Target, mRNA interferase YafQ: MELKLSGQFKKDLKRYKHNREKLRDLKRILTCLQATGAVPLAYNPHKLTGEYEGCLECHIQSDFLLIWYDKQKPVIKLLRLGTHSELFKKY

Starting nanobody, numbered sequentially along the chain: QVQLVESGGGLVQPGGSLRLSCAASGFTSVIDSLYAIGWFRQAPGQGLEAVAAINDNLDYIYYADSVKGRFTISRDNSKNTLYLQMNSLRAEDTAVYYCAAEFGGPSGSASDVDYWGQGTLVTVSS

Predicted starting complex, target first:
């Protein structure tokens, strides 16, 4: 699979550049996603509705989320990274 | 597979300059672009000290306080080569300098490094 980083994903990632534990877990998930096109079931991958209709989400940690779009395989677009409040706090 | 090869070390007088190079190979995917690449050093009888690192995708450059204003890190993206320009060298800069790569870093900790080079010796002496 070919991963592509959205501009917003890069901005999201900068907030966590010093969080070694989160970055280590992210690397593990991205490695799986690139190799197989899927995220391990332990990270609870699922489809989103509403704002991110057609996208997938997983829980890297209990409140550390990855959102991606895989409908253009072999290209997978990484969209968002962060806590539930950071990604869904729109009013 | 990732390999890091350092060069450019040697003997220099205090106040002098050297330029270290790190040739990186095996960095072939987008995940590899999320690695910080940088330099650690180890003086005789001392632990490893983070010197400088760069992560292009996070727009982040790190320098240790002891080298700020004297050392400049840069990267040639076309050749996957990392450079450390060392100016105004001092005796305390004498060390083996290691190229290092860390996912998402730099953290400043050697325990977080995923890939190490073999090292290049820099000696600053009269």
């Amino acid at each position: 699979m070919e991963l592509k980083l959205s501009g917003q994903f890069k901005k999201d990632l900068k907030r966590y550049k010093h969080n070694r534990e989160k970055l280590r877990d992210l690397k593990r998930i991205l490695t799986c996603l690139q190799a197989t096109g899927a995220v391990p079931l332990a990270y609870n991958p699922h489809k989103l509705t509403g704002e991110y209709e057609g996208c997938l989400e997983c829980h890297i940690q209990s409140d550390f989320l990855l959102i991606w779009y895989d409908k253009q395989k072999p290209v997978i677009k990484l969209l968002r990274l962060g806590t539930h409040s950071e990604l869904f706090k729109k009013y | 597979q990732v390999q890091l090869v350092e060069s450019g070390g040697g003997l220099v007088q205090p106040g002098g300059s050297l330029r270290l190079s790190c040739a990186a190979s095996g960095f072939t995917s987008v995940i590899d672009s999320l690695y910080a690449i940088g330099w650690f050093r180890q003086a005789p009888g001392q632990g490893l000290e983070a010197v400088a690192a760069i992560n292009d995708n996070l727009d982040y450059i790190y320098y240790a306080d002891s080298v700020k204003g004297r050392f400049t890190i840069s990267r040639d993206n076309s050749k996957n080569t990392l450079y450390l320009q060392m100016n105004s060298l001092r005796a305390e800069d004498t060390a083996v300098y290691y190229c290092a790569a860390e996912f998402g870093g730099p953290s400043g900790s050697a325990s977080d490094v995923d890939y190490w080079g073999q090292g290049t010796l820099v000696t600053v002496s009269s």

All structures and binding outcomes described here are computed predictions, not measurements.

## Variant 1: I31L

Predicted affinity for the I31L variant stays about the same. In CDR1, isoleucine rests against target L3, L30 and Q34. The similarly hydrophobic leucine keeps the latter two, while binder S107 picks up target R20. The starting design remains the parent sequence.

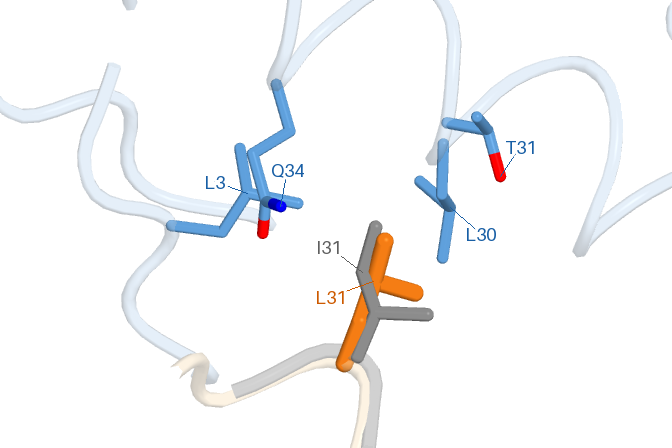
I31L, with the old side chain in gray, the new one in orange and target L3, L30, T31 and Q34 in blue. Throughout, dashed lines are the polar contacts of just the one model drawn; the description keeps to bonds found in a majority of the models.

## Variant 2: G104V

G104V is predicted to make the binder far superior to the parent sequence. The CDR3 glycine only grazes target K17 and L23, whereas valine nestles against both and against L13, probably filling a hydrophobic gap. Binder L58 also reaches target K10, although salt bridges from binder D59 to target K14 and binder D112 to target R20 disappear. G104V is carried forward.

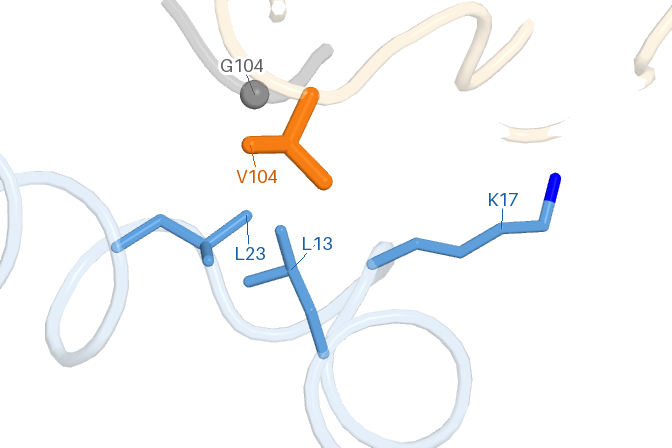
G104V with target L13, K17 and L23.

## Variant 3: D112K

D112K is unfavorable for predicted binding. Both side chains at this CDR3 position lie against target R20, so the likely cost is placing a positive charge beside arginine. The replacement is dropped.

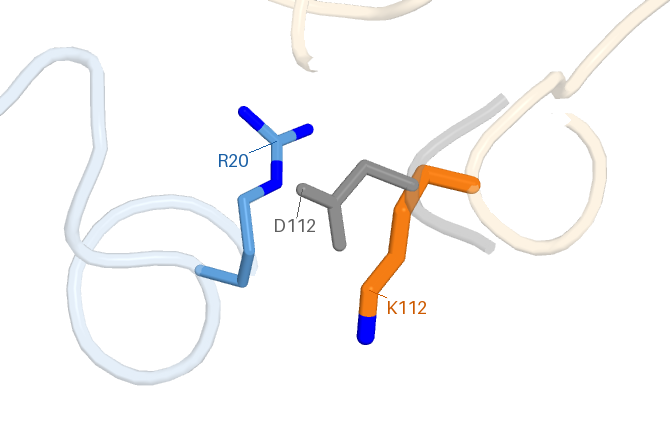
D112K with target R20.

## Variant 4: Y35M+L58S+E102D

In the model, Y35M+L58S+E102D appears to compromise binding severely. In the parent sequence, Y35 (CDR1) hydrogen-bonds to target K27, L58 (CDR2) contacts target K10 and K14, and E102 (CDR3) forms a salt bridge with target R20. None of the new residues holds a lasting contact, and the nanobody shifts, pairing its D56 with target K17. No single replacement can be blamed, and none is kept.

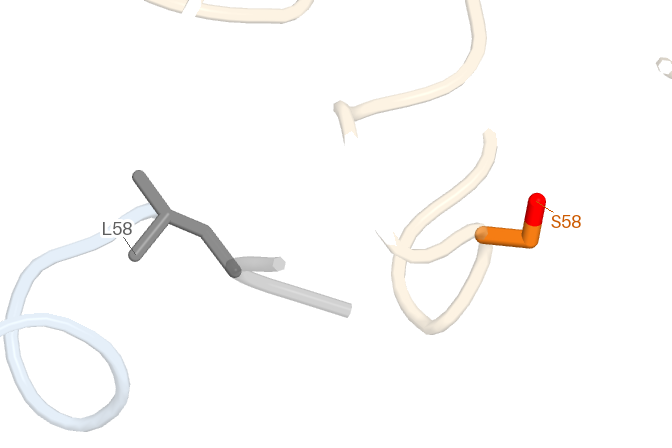
L58S, with the old binder overlaid on the new pose.

## Variant 5: I31V+F103E+V104F

I31V+F103E+V104F is expected to weaken binding greatly. The original residues cover a hydrophobic surface that includes target L3, L13, L23 and L30. The variant cannot be placed reliably, so its contacts are unknown, though lost nonpolar contact and crowding are plausible causes. The parent sequence stands.

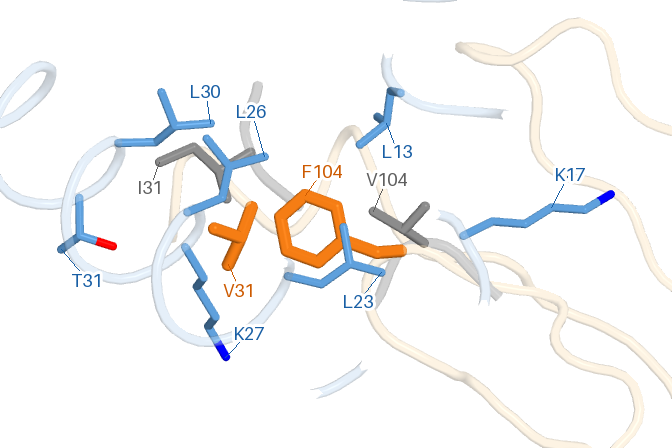
V104F and I31V with target L13, K17, L23, L26, K27, L30 and T31.

## Variant 6: F103W

Predicted affinity for the F103W variant goes up. Tryptophan preserves this CDR3 position's backbone hydrogen bond to target R20 and its contacts with L23 and K27, and extends to L26 and L30. The larger ring system seems to cover more of the helix's hydrophobic face. F103W joins the parent sequence.

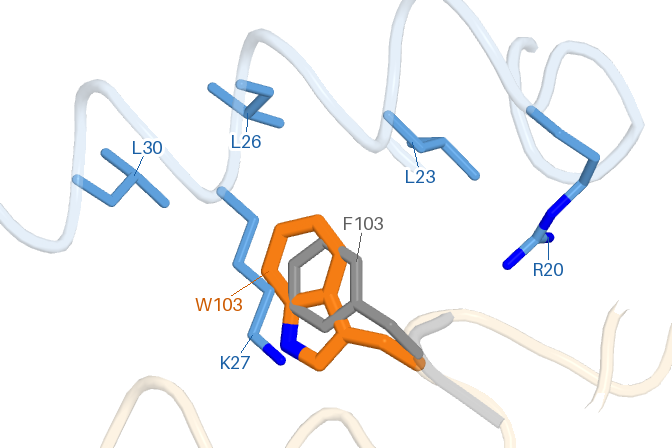
F103W with target R20, L23, L26, K27 and L30.

## Variant 7: L34G

For binding YafQ, L34G is modelled as far inferior to the parent sequence. The CDR1 leucine sits against target L5 and L13, and with glycine no dependable binding arrangement emerges. Removing the side chain may both eliminate a hydrophobic anchor and loosen the loop. L34 stays.

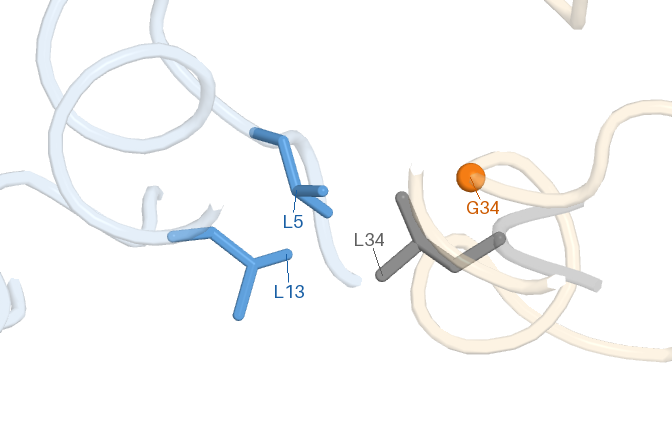
L34G with target L5 and L13.

## Variant 8: D56W+P106F+D112Y

D56W+P106F+D112Y is favorable for predicted binding. Direct contacts do little to explain this: position 56 in CDR2 engages the target neither before nor after, position 106 in CDR3 goes from brushing target K17 to brushing H18, and position 112 stays against target R20.

Elsewhere, binder D114 gains a salt bridge to target K27, binder D59 gains a backbone hydrogen bond to target K14, and binder L58 trades packing against target K14 for L13. Binder V104 loses a backbone hydrogen bond to target R20. All three replacements are carried forward, with their separate contributions unknown.

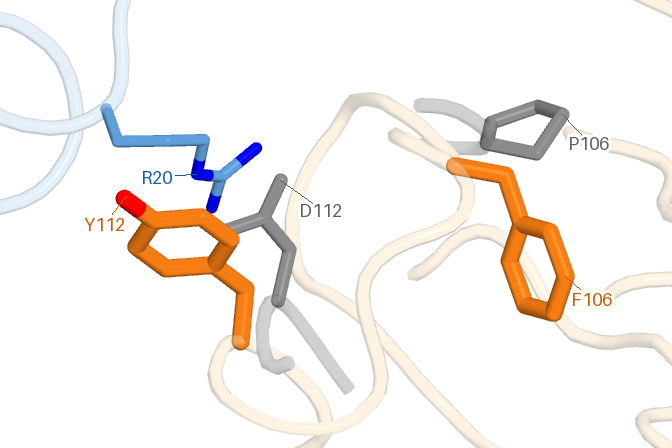
D112Y and P106F with target R20.

## Variant 9: Y35N+N57D+E102L

By prediction, Y35N+N57D+E102L appears to compromise binding. The binder gives up Y35's hydrogen bond to target K27, the hydrogen bond from N57 in CDR2 to target K10, and E102's salt bridge to target R20. A new backbone hydrogen bond between binder G105 and target R20 apparently cannot offset these polar losses. The set is discarded.

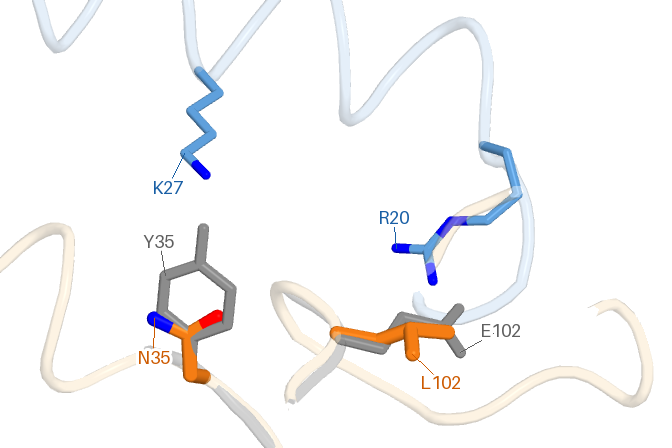
E102L and Y35N with target R20 and K27.

## Variant 10: Y35K

Y35K sharply weakens modelled binding to the target. Where tyrosine offers target K27 a hydrogen bond, lysine brings a second positive charge, which probably repels it. Binder N57 also loses its bond to target K10. Y35 is retained.

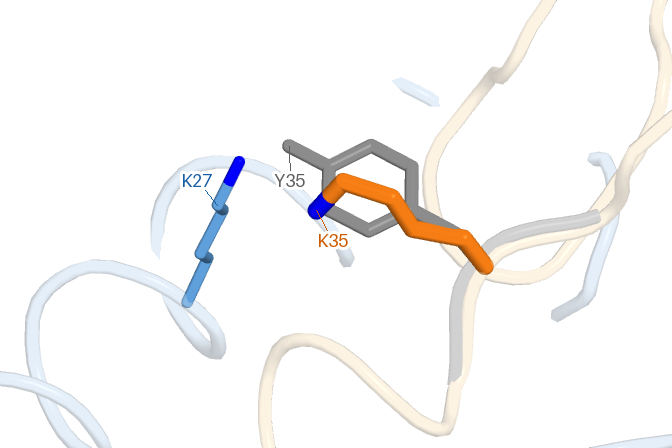
Y35K with target K27.

## Variant 11: E102W

Predicted affinity for the E102W variant goes down. Glutamate lies along target R20 and pairs with its charge, while tryptophan finds no stable partner. The salt bridge seems to be worth more than the new contacts from binder Y60 to target K14 and binder F106 to target H18. E102 stays.

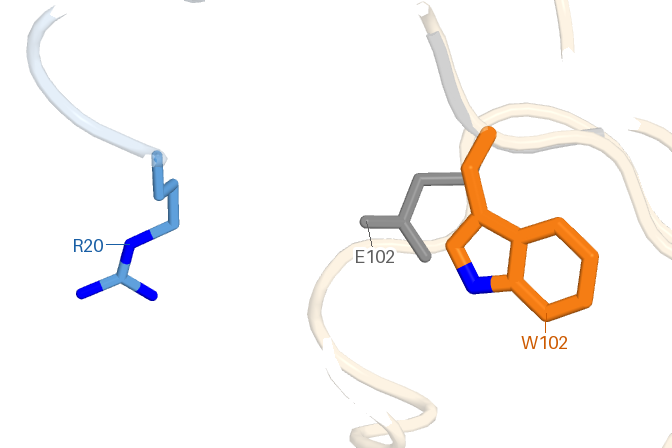
E102W with target R20.

## Variant 12: I31A

I31A is expected to make the binder inferior to the parent sequence. Isoleucine now spans target L3, K27, L30, T31 and Q34. Alanine loses L3 and only skims the rest, suggesting that it is too short for this patch. Despite a new backbone hydrogen bond from binder V30 to target Q34, the variant is not kept.

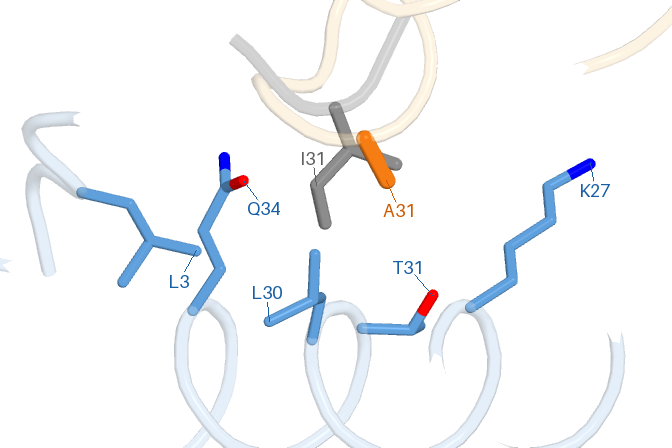
I31A with target L3, K27, L30, T31 and Q34.

## Variant 13: V104E

V104E is highly unfavorable for computed binding. Glutamate keeps valine's contacts with target L13 and L23, loses K17 and adds a backbone hydrogen bond to R20. Burying a charge between leucines is probably costly, even with basic residues nearby. Binder N57 and D59 also lose their hydrogen bonds to the target. V104 remains.

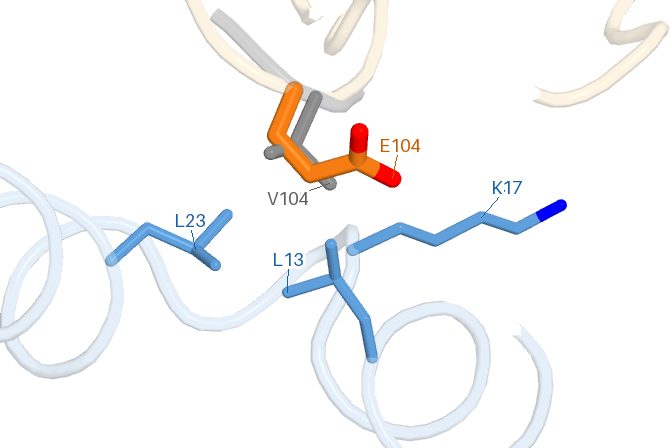
V104E with target L13, K17 and L23.

## Variant 14: L58G+W103F+V104G

In the prediction, L58G+W103F+V104G appears to compromise binding heavily. Binder position 58 lets go of target K10, L13 and K14, position 103 no longer reaches target L30, and position 104 loses its close fit against target L13, K17 and L23. Two of these replacements undo earlier gains, so the effect of L58G alone is unclear. The parent sequence is unchanged.

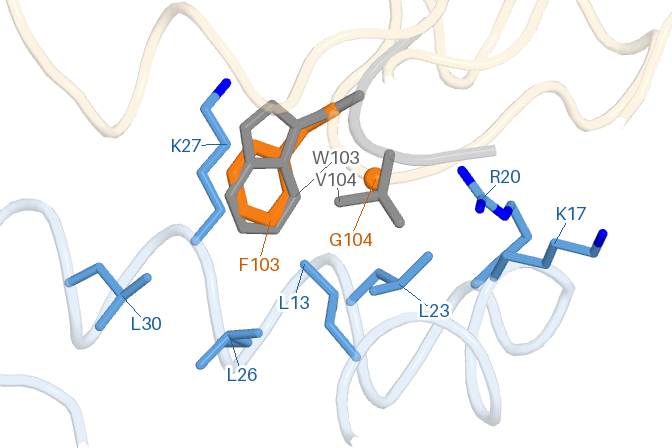
W103F and V104G with target L13, K17, R20, L23, L26, K27 and L30.

## Variant 15: L58Y

L58Y is predicted to weaken binding greatly. Leucine fits against target K10 and L13 and makes a backbone hydrogen bond to K14, but tyrosine maintains none of this. Its binder neighbors N57, D59 and Y60 lose their existing contacts too, although D59 gains a salt bridge to target K14. The ring may be too bulky for CDR2 to seat properly. L58 stays.

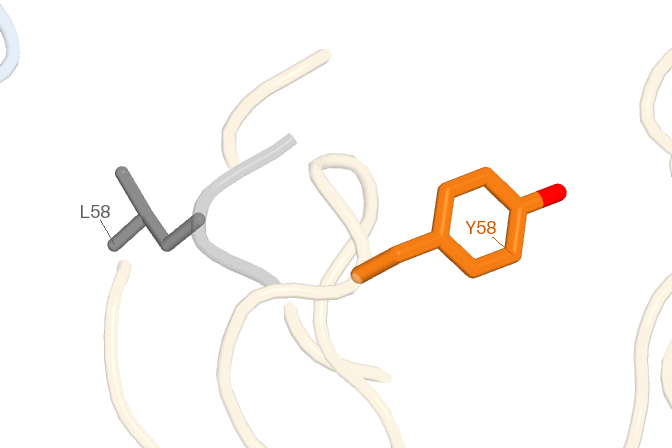
L58Y, with the old binder superimposed on the new pose.

## Variant 16: D59R

Predicted affinity for the D59R variant is essentially unchanged. Either residue at this CDR2 position makes a backbone hydrogen bond to target K14, which may explain why reversing the side chain's charge is tolerated. The parent sequence keeps D59.

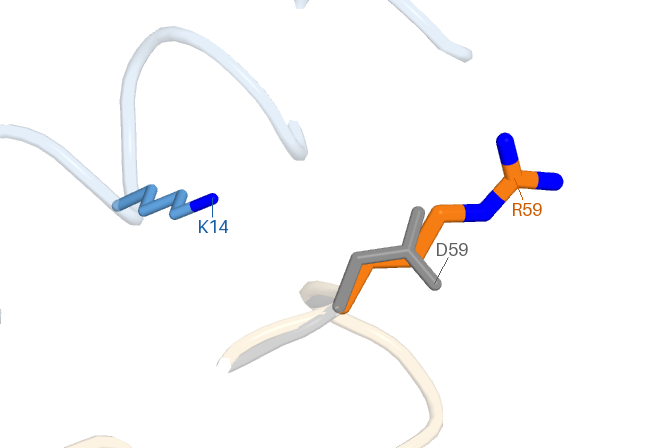
D59R with target K14.

## Variant 17: W103L

W103L gives a binder computed to be far inferior to the parent sequence. Leucine retains the backbone hydrogen bond to target R20 and the contacts with L23 and K27, but seems too small to reach L26 and L30. Binder L34 also loses touch with target L5. The replacement is dropped.

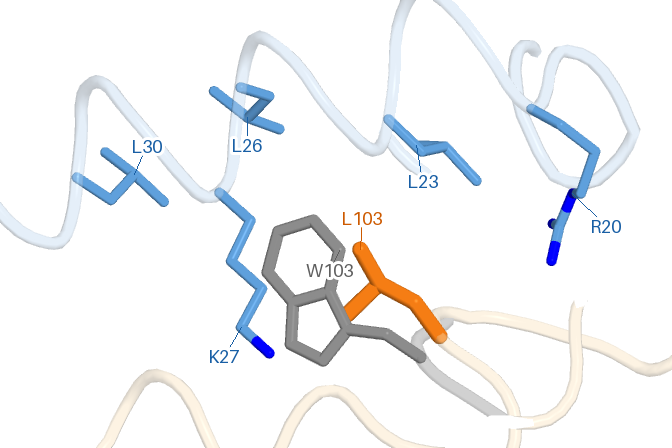
W103L with target R20, L23, L26, K27 and L30.

## Variant 18: W103Y

W103Y is unfavorable for modelled binding. Tyrosine keeps the backbone bond to target R20 and the contact with K27, but gives up L23, L26 and L30. The penalty is milder than with leucine, suggesting that an aromatic ring helps and that tryptophan's broad surface fits best. W103 is retained.

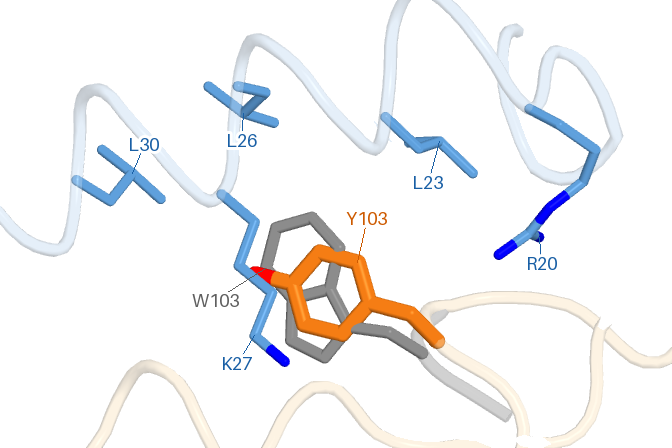
W103Y with target R20, L23, L26, K27 and L30.

## Variant 19: F106W

F106W leaves predicted binding about unchanged. Both rings make only glancing contact with target H18, so extra bulk probably has little to act on. F106 stays.

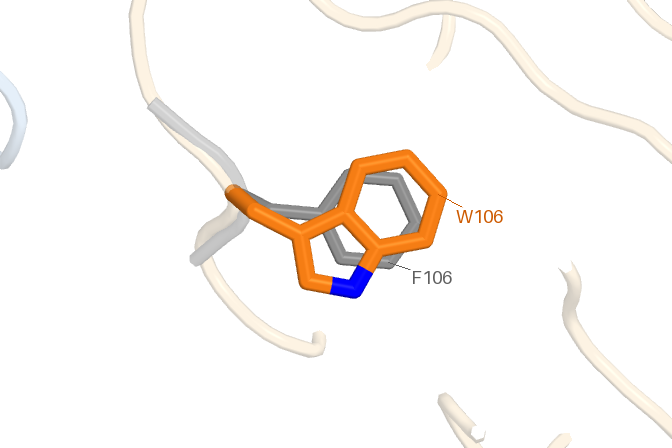
F106W in close-up.

## Final design

The best design carries D56W+F103W+G104V+P106F+D112Y. It is predicted to bind far better than the starting nanobody, and its interface is modelled with confidence.

Final sequence: QVQLVESGGGLVQPGGSLRLSCAASGFTSVIDSLYAIGWFRQAPGQGLEAVAAINWNLDYIYYADSVKGRFTISRDNSKNTLYLQMNSLRAEDTAVYYCAAEWVGFSGSASYVDYWGQGTLVTVSS

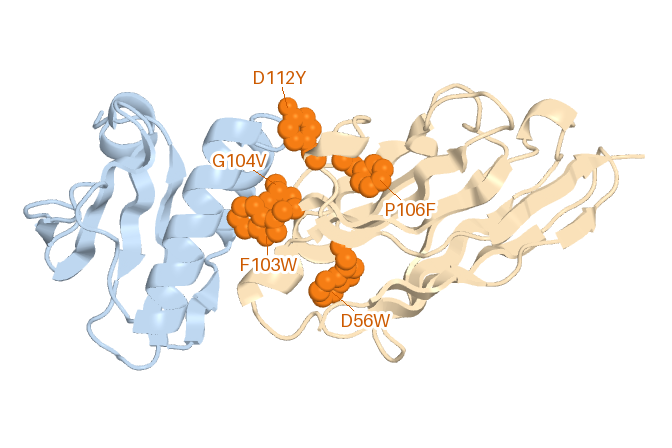
The whole final complex, with the target in pale blue, the binder in pale orange and side chains that differ from the start as orange spheres.

## What YafQ wants from a binder

The predictions favor hydrophobic side chains sized to the target's leucine-rich surface. In CDR3, that means tryptophan at 103 across target L23, L26 and L30, and a compact valine at 104 between target L13 and L23. In the other loops, they favor isoleucine or leucine at 31 and leucine at 34 and 58.

Around this core, they favor polar partners for the target's basic residues, especially binder Y35 for K27 and binder E102 for R20. Binder N57 and D114 add polar contacts that are not tested alone, and W56, F106 and Y112 are supported only as a set. Positions 59 and 106 tolerate arginine and tryptophan, respectively.

The predictions argue against positive charge at binder positions 35 and 112, negative charge at 104, a bulky ring at 58 or 102, and smaller side chains at 31, 34, 103 or 104.